Client: The target is the GXWXG protein from Atheliaceae, and the binder is a 73-residue minibinder.
Target sequence: MSSPEQEFLNLLSKLDKSEAVSTETVGSVYEKLESITDPAFLTKGTGRWRGHSLSYDHPGHQMLVSMKWAGKVFHSKDDVDPVMQFDEDGKWVLNETLGHAQLREMVWNGKNTLAMIYDSFPVIDYFRSVNSDTVMGVMDNKTLRDAGPYYFYLTRA
Starting binder sequence, our first baseline: SDLTEEEIRRILEEGLERDRRRGKKLPSKDTMKALIALIAESKDPELVAEVFQEVMGPDAKGFVEMMVRPLIQ

Here is the predicted structure of the unmutated complex.
């Protein structure tokens, strides 16, 4: 049987081939991944993580593509920049409307893991590790629950 | 471009009505693409967001604040 990391890589291979992947399939991979409990996993080094959308049919996908989402920056447990955008020079600039966030351990679907909580919106992202340089996230946005969960992944930048 | 408020409303209403006929409670990918294009092309992107809020209805305020207004920044 494939490891959870291998299942994640298989998922990415399908997306690279433009194959349809259901949200249920993405979620089944996410649920097999290990929890993250130490904020240092995200904050160490530069704390910069390049963002990649997985839920192509979720309204969040087009939003993030349109704003040129670059990734997230985890400065500390209490100081997170959740939505960085590429500027014309390829540098990362914070989207000030979406603002800032913080990290706390929280339970999602019965499993405790490191979560990112937006300061100004009812939105929580829950992270699981794929490997030392890659995490999957699920966004629970209280205003978008009819669209289902939004999945993404981050790679250490 | 100089799209009028009436033209903006028509484009957005057509997309959302199609979504509703297909049983969607939130904007589809195609409706989001149309909205994004209107914001990018408009001299008054805040008007586009306001019209979208009106067409979506009062219960969509949270969606507009989180999913639409950040596109203007």

Consultant: Every structure and every effect on binding discussed here comes from computation, with an interface score standing in for an experiment.

Client: Step one changes a loop and helix 4 together. Classify the effect of P27D + M67V on interface affinity: enhancing, neutral, or detrimental?

Consultant: Detrimental, and by a wide margin in the prediction, so the baseline stays. In it, the binder's Pro27 only grazes the target's Pro59, while Met67 lies against Pro59, Met63 and Leu144. With both mutations the model finds no reliable placement, so there are no new contacts to read. Valine is smaller than methionine and may fill that greasy patch less well, but the pair doesn't show which mutation does the harm.

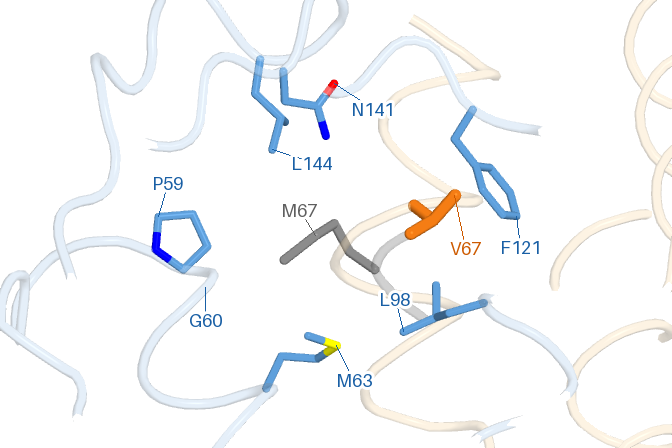
M67V on the binder, with the old side chain in gray, the new one in orange, and target residues including Pro59, Met63 and Leu144 in blue. Throughout, dashed lines are the polar contacts of just the one model drawn; some don't hold up in repeat predictions, and the text doesn't count them.

Client: Next is Phe63, also on helix 4. What happens to binding if we go with F63H?

Consultant: Binding is predicted to get much weaker, and the baseline is kept. Phe63 packs against Leu144 in a target loop. The histidine variant has no trustworthy pose, so its own contacts remain unknown. A likely reason is polarity: histidine is a poorer partner than phenylalanine for a greasy leucine.

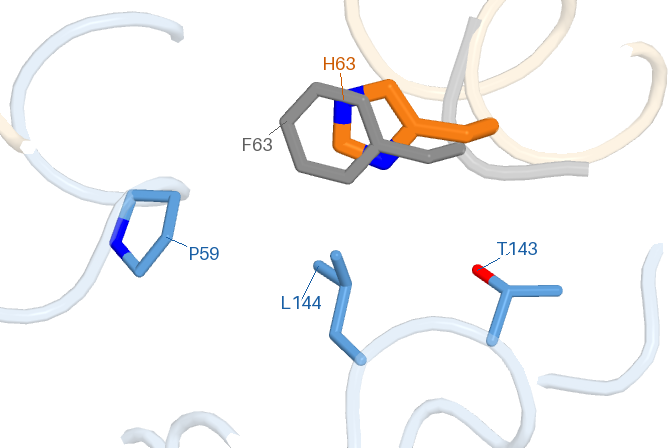
F63H on the binder, drawn with the target's Pro59, Thr143 and Leu144.

Client: Back to Met67, this time alone. Is the M67A variant worth synthesizing if my goal is tighter binding?

Consultant: No, it probably binds far worse, going by the prediction. The baseline is unchanged. Met67 reaches Pro59, Met63 and Leu144, and alanine keeps very little of that side chain. The model can't place the variant with confidence, but lost size is the probable cause. This mutation stands alone, so the position itself clearly matters to the prediction.

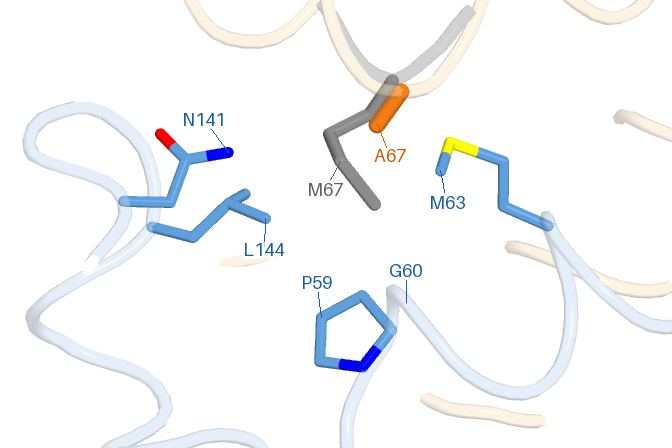
M67A on the binder, drawn with target residues including Pro59, Met63 and Leu144.

Client: Suppose someone swapped in K29V, on helix 2. Would that be an upgrade for binding?

Consultant: No, more of a wash: predicted binding is about the same, and the baseline stays. Lys29 rests on the target's Gln62, whereas Val29 rests on Asp57. Elsewhere, the binder's Leu71 loses Met63 and its Gln73 loses its packing on Glu96. Those losses might suggest a penalty, yet the prediction shows none, and the contacts don't explain why.

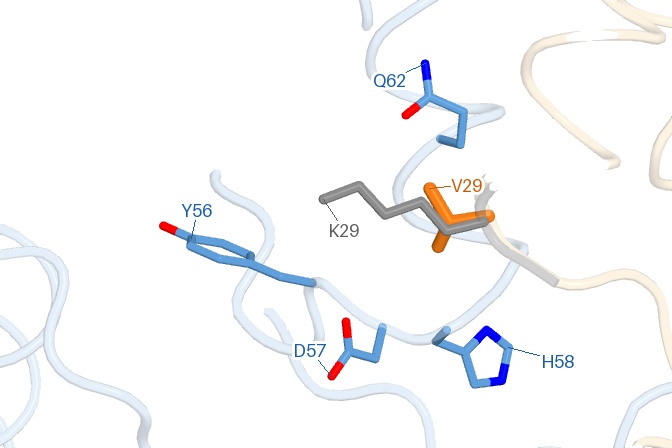
K29V on the binder, drawn with the target's Tyr56, Asp57, His58 and Gln62.

Client: Classify the effect of M66F, on helix 4, on interface affinity: enhancing, neutral, or detrimental?

Consultant: Enhancing, with a large predicted gain, so M66F joins the baseline. Met66 already sits among the target's Leu98, Tyr118, Phe121 and Val123. Phe66 keeps all four and adds Met139. The broad aromatic ring probably suits this greasy, partly aromatic pocket better than methionine's slim chain.

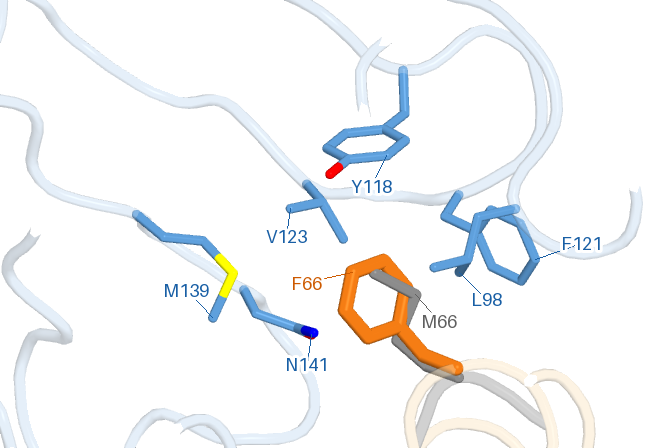
M66F on the binder, drawn with target residues including Leu98, Tyr118, Phe121, Val123 and Met139.

Client: With Phe66 in place, what happens to binding if we go with F63W?

Consultant: It's predicted to weaken a great deal, so the baseline holds. Phe63 now touches Pro59 as well as Leu144. Tryptophan is greasy and aromatic too, but the model gives it no dependable pose. Its extra bulk may simply not fit here. Taken with F63H, this suggests that position 63 is sensitive to both polarity and size.

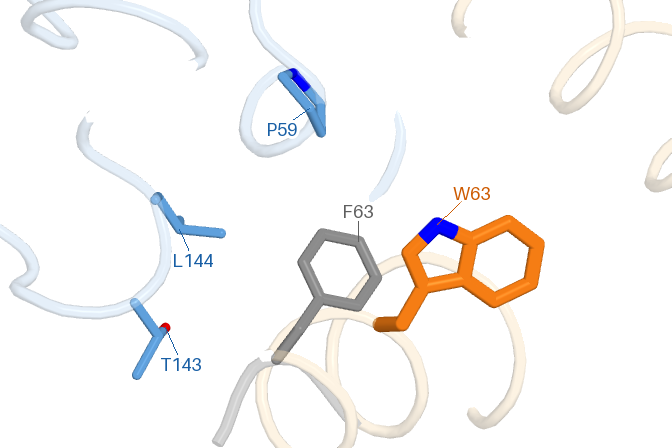
F63W on the binder, laid onto the earlier design's pose, with the target's Pro59, Thr143 and Leu144.

Client: Is the K33Q + I36V variant, with both mutations on helix 2, worth synthesizing if my goal is tighter binding?

Consultant: No, it's expected to bind worse, though the drop isn't among the largest. The baseline stays. Gln33 still packs on the target's Gln62, just as Lys33 does. Ile36 touches Gln62 and Ser66, while the smaller Val36 keeps only Ser66. That lost contact may contribute, but the two mutations aren't separated here.

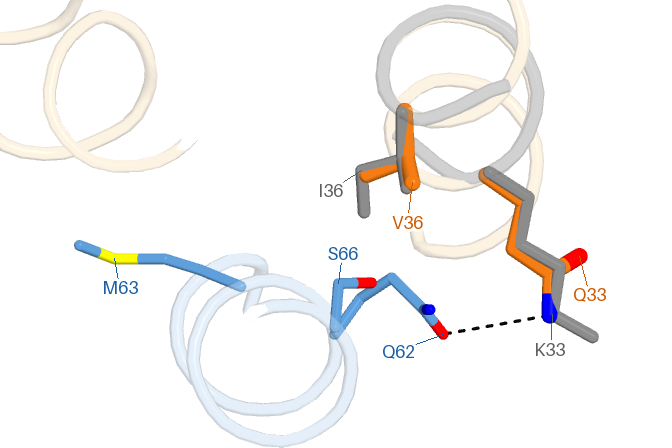
K33Q and I36V on the binder, drawn with the target's Gln62, Met63 and Ser66.

Client: Then separate them. Suppose someone swapped in K33Q alone. Would that be an upgrade for binding?

Consultant: No, it's a wash in the prediction, and the baseline is unchanged. Gln33 now only brushes Gln62, while the binder's Met67 picks up Gly60. Since K33Q alone costs next to nothing, the previous drop probably comes from I36V or from the combination. Losing the lysine's charge seems to matter little.

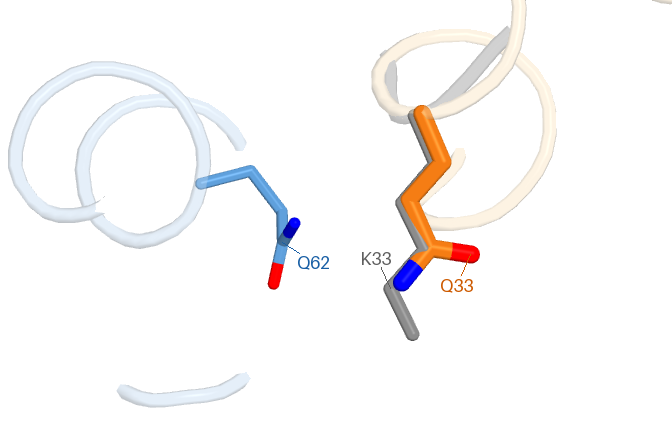
K33Q on the binder, drawn with the target's Gln62.

Client: Classify the effect of L26I + F66M on interface affinity: enhancing, neutral, or detrimental?

Consultant: Detrimental, with a large predicted loss, so neither mutation is kept. Leu26, in the loop before helix 2, packs on the target's Leu144, Asp146 and Ala147. Phe66 fills the pocket lined by Leu98, Tyr118, Phe121, Val123 and Met139. The double variant has no settled pose. Undoing the helpful M66F probably accounts for some of the loss, but the share due to L26I is unknown.

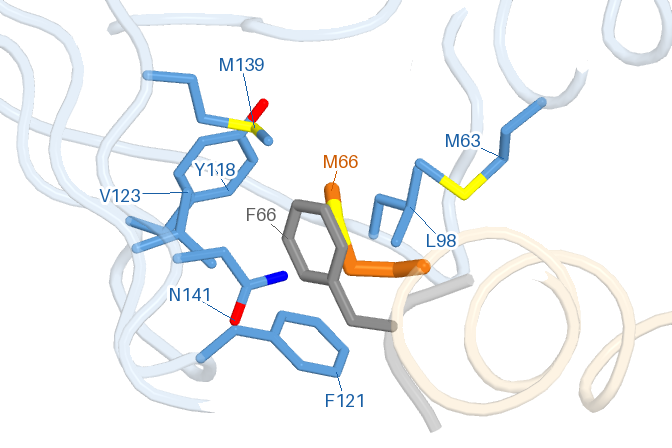
F66M on the binder, drawn with target residues including Leu98, Tyr118, Phe121, Val123 and Met139.

Client: What happens to binding if we go with L26V by itself?

Consultant: It gets much weaker in the prediction, and the baseline stays. Leu26 covers Leu144, Asp146 and Ala147, but the model can't place the valine variant reliably. Valine is shorter than leucine, so it may not reach across the same surface. With no second mutation involved, this points directly at position 26.

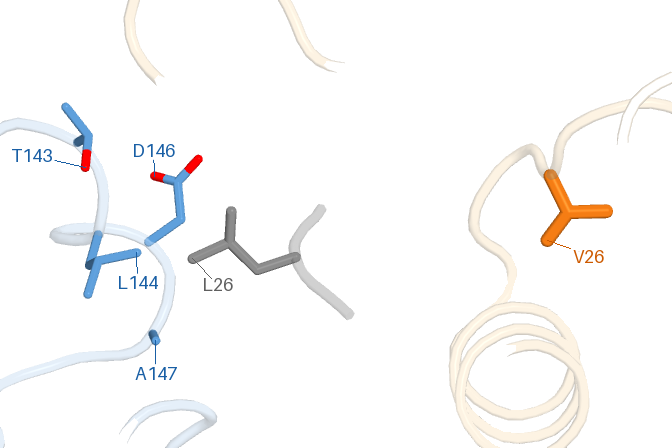
L26V on the binder, laid onto the earlier design's pose, with the target's Thr143, Leu144, Asp146 and Ala147.

Client: Is the K25S + P70H variant worth synthesizing if my goal is tighter binding?

Consultant: No, the prediction is for far weaker binding, and the baseline remains. Lys25, in the loop, packs on the target's Asp146. Pro70, on helix 4, packs on Met63, Thr97 and Leu98, and its backbone hydrogen-bonds to Asn95. No confident pose survives the double change. Serine gives up the positive charge facing Asp146, and histidine replaces a compact, nonpolar proline. Either could hurt, and this step can't tell them apart.

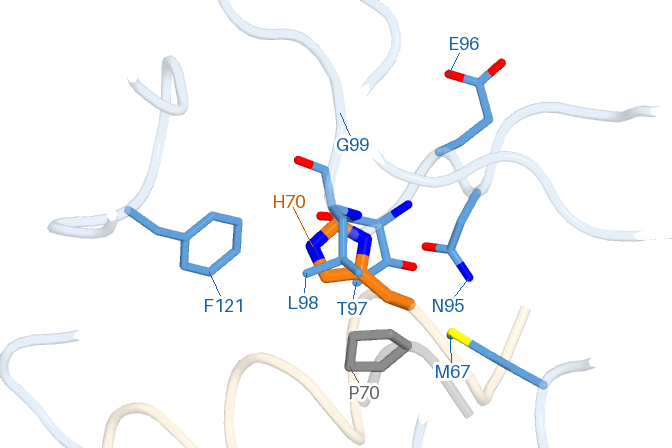
P70H on the binder, laid onto the earlier design's pose, with target residues including Asn95, Thr97 and Leu98.

Client: Suppose someone swapped in K33L + I36T on helix 2. Would that be an upgrade for binding?

Consultant: Yes, a predicted upgrade, and both mutations enter the baseline. Leu33 still packs on Gln62. Thr36 loses Ile36's contact with Gln62 but keeps Ser66 and adds a hydrogen bond to it. There are losses too: Lys29 leaves Gln62, and Gln73 drops its hydrogen bond to Thr97. A polar threonine beside a polar serine is a sensible match, but the credit belongs to the pair.

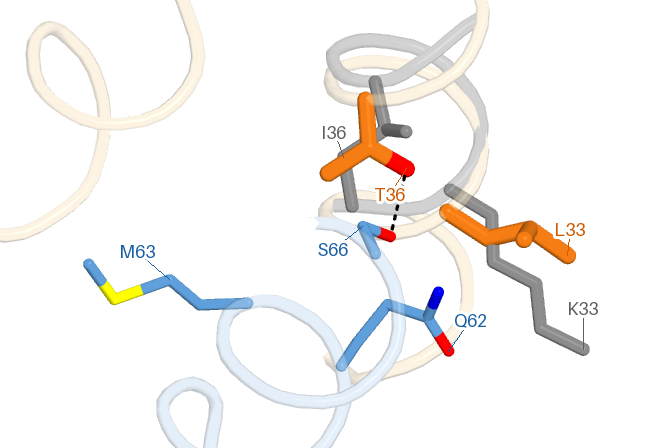
K33L and I36T on the binder, drawn with the target's Gln62, Met63 and Ser66.

Client: Classify the effect of T36I + F66M on interface affinity: enhancing, neutral, or detrimental?

Consultant: Detrimental, with a large predicted drop, so the baseline is kept. Ile36 packs on Gln62 and Ser66 but loses threonine's hydrogen bond to Ser66. Met66 still touches Leu98, Tyr118, Phe121 and Val123 but gives up Met139. That mirrors the earlier gain from M66F, so the smaller fill of the pocket is a likely contributor. T36I may add to the loss.

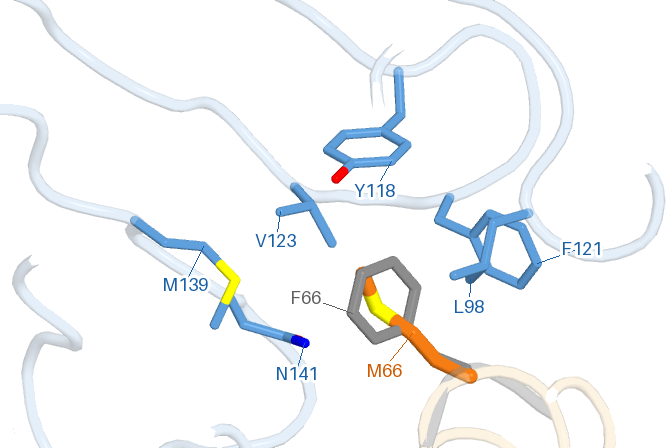
F66M on the binder, drawn with target residues including Leu98, Tyr118, Phe121, Val123 and Met139.

Client: What happens to binding if we go with P27G + K29E?

Consultant: Binding is predicted to get weaker, and the baseline stays. Gly27 grazes Pro59 much as Pro27 does. Lys29 lightly touches Tyr56, Asp57 and Gln62, while Glu29 holds no steady contact with the target. The larger change is next door: Leu26 loses Leu144, Asp146 and Ala147, while Met32 gains Met63. A negative glutamate near the negative Asp57 is probably unfavorable, but the two mutations can't be told apart.

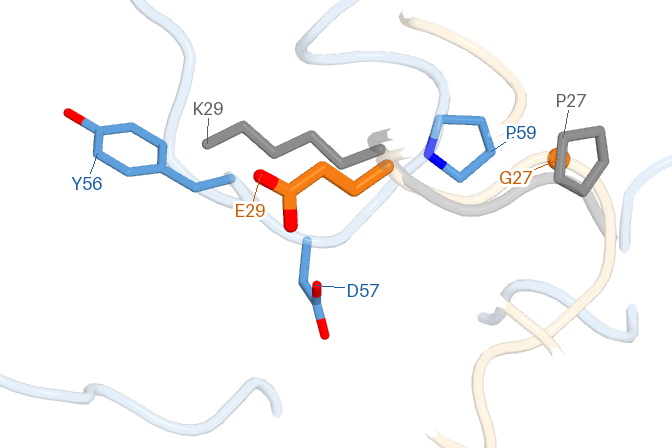
P27G and K29E on the binder, drawn with the target's Tyr56, Asp57 and Pro59.

Client: Is the L26Y variant worth synthesizing if my goal is tighter binding?

Consultant: Yes, likely worth it: the prediction is better, and Tyr26 joins the baseline. Leu26 packs on Leu144, Asp146 and Ala147. Tyr26 keeps the last two, gives up Leu144 and gains Pro59. Nearby, Thr36 moves its hydrogen bond from Ser66 to Gln62. The larger aromatic side chain probably covers more of this surface, consistent with the poor result for the smaller valine.

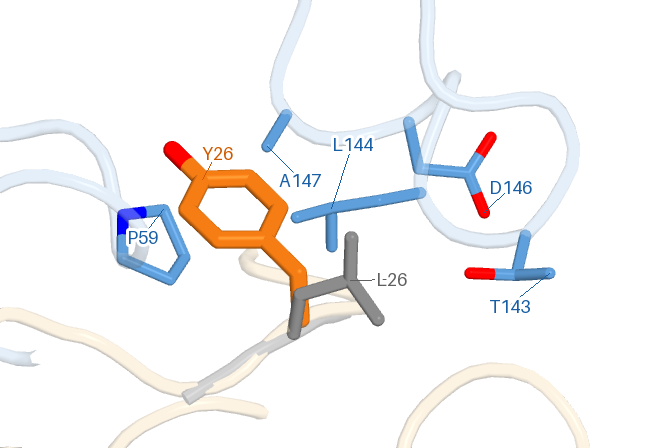
L26Y on the binder, drawn with the target's Pro59, Thr143, Leu144, Asp146 and Ala147.

Client: Suppose someone swapped in K25N. Would that be an upgrade for binding?

Consultant: No, predicted binding is roughly unchanged, so the baseline stays. Lys25 packs on Asp146, while the shorter, uncharged Asn25 hardly meets it. Opposite charges should attract, yet losing this pair costs little in the prediction. That makes K25S a less likely culprit in the earlier double mutation with P70H, though serine isn't asparagine and the question stays open.

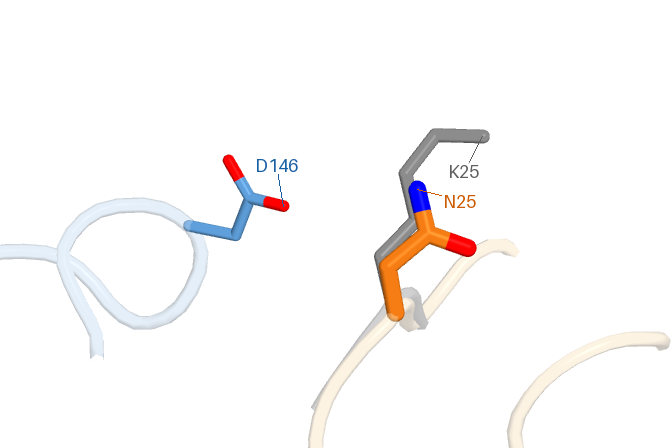
K25N on the binder, drawn with the target's Asp146.

Client: Classify the effect of M67R on interface affinity: enhancing, neutral, or detrimental?

Consultant: Detrimental, and strongly so in the prediction. The baseline keeps Met67, which packs on Pro59, Met63 and Leu144. Arginine is long enough to replace methionine's length, but it brings a positive charge to a largely nonpolar patch, which is probably costly. The model offers no credible pose. With M67A, this suggests the position needs both size and greasiness.

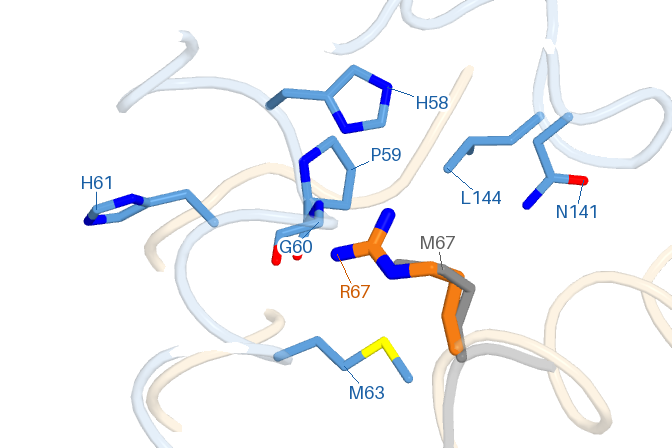
M67R on the binder, laid onto the earlier design's pose, with target residues including Pro59, Met63 and Leu144.

Client: Now that Tyr26 is in the baseline, what happens to binding if we go with T36I + F66M again?

Consultant: It's predicted to become much weaker, as it did without Tyr26, so the baseline stands. Ile36 packs on Pro59, Gln62 and Met63 but loses Ser66 and the hydrogen bond to Gln62. Met66 keeps only Phe121 from the five pocket contacts Phe66 makes. Poorer filling of that pocket is the likeliest reason, though the mutations again come as a pair.

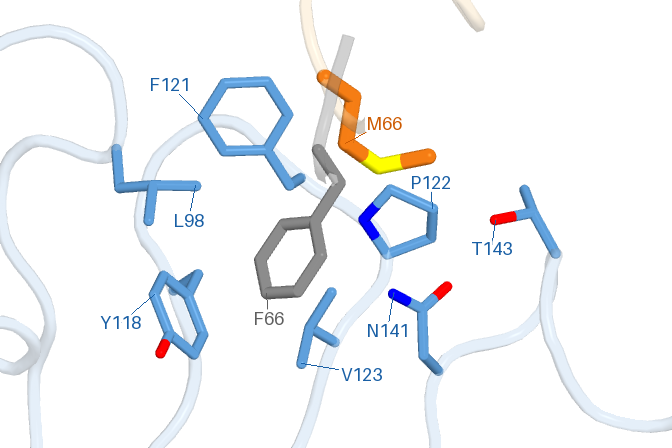
F66M on the binder, drawn with target residues including Leu98, Tyr118, Phe121 and Val123.

Client: Is the L33K + A49V variant worth synthesizing if my goal is tighter binding?

Consultant: No, it probably binds far worse, according to the prediction, and the baseline is retained. Lys33 packs on Gln62, just as Leu33 does. Position 49, on helix 3, has no steady target contact with either residue. Thr36 does lose its hydrogen bond to Gln62, but that alone hardly explains so large a drop. The contacts leave the cause open, and so does the pairing.

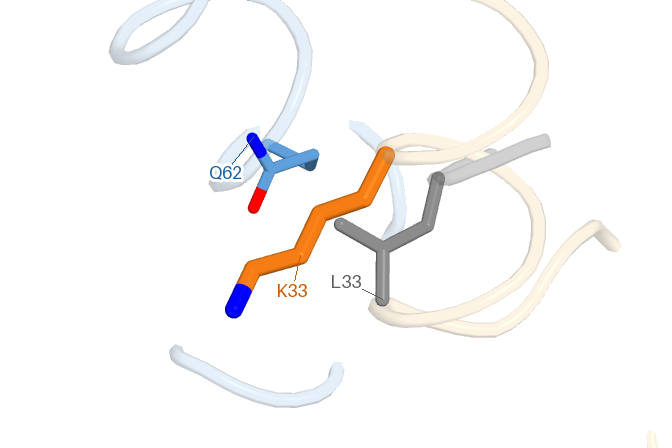
L33K on the binder, drawn with the target's Gln62.

Client: Which design is the overall best, then?

Consultant: The current baseline, which carries L26Y, K33L, I36T and M66F. Its interface is modelled with confidence, and its predicted binding is far better than the starting design's.
Final binder sequence: SDLTEEEIRRILEEGLERDRRRGKKYPSKDTMLALTALIAESKDPELVAEVFQEVMGPDAKGFVEFMVRPLIQ

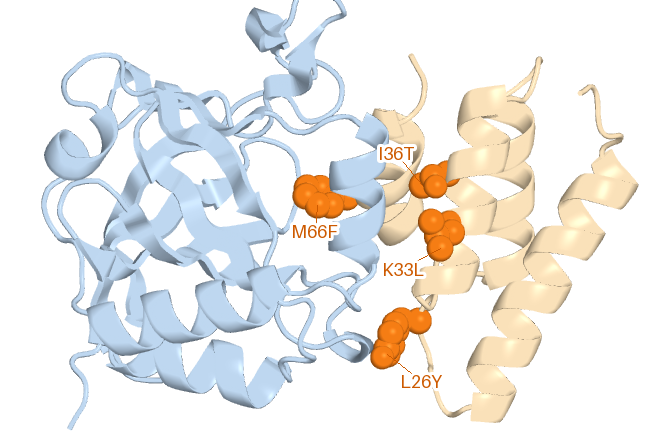
The whole final complex, with the target in pale blue, the binder in pale orange, and the side chains that differ from the start as orange spheres.

Client: What does this target want from a binder?

Consultant: Above all, the predictions favor a greasy helix 4. Position 66 wants a large aromatic: phenylalanine fills the pocket of Leu98, Tyr118, Phe121, Val123 and Met139, and every variant that returns to methionine scores far worse, though always with a partner mutation. Position 67 wants a long, uncharged, nonpolar side chain against Pro59, Met63 and Leu144; alanine and arginine each fail alone. Position 63 favors phenylalanine over polar histidine or bulkier tryptophan. Keeping Pro70 looks prudent, although its replacement was tested only alongside K25S.

In the loop, position 26 favors broad, aromatic coverage of Pro59, Asp146 and Ala147. Tyrosine beats leucine, and shortening to valine is costly.

Helix 2 calls for more caution. Leucine at 33 with threonine at 36 is favored as a pair, with threonine able to hydrogen-bond to Ser66 or Gln62. Neither has been shown to help alone. Position 29 tolerates valine, but glutamate near Asp57 looks risky, even if P27G shares the blame. Lys25 suits Asp146 by charge, yet asparagine does about as well, so the predictions give little reason to spend effort there.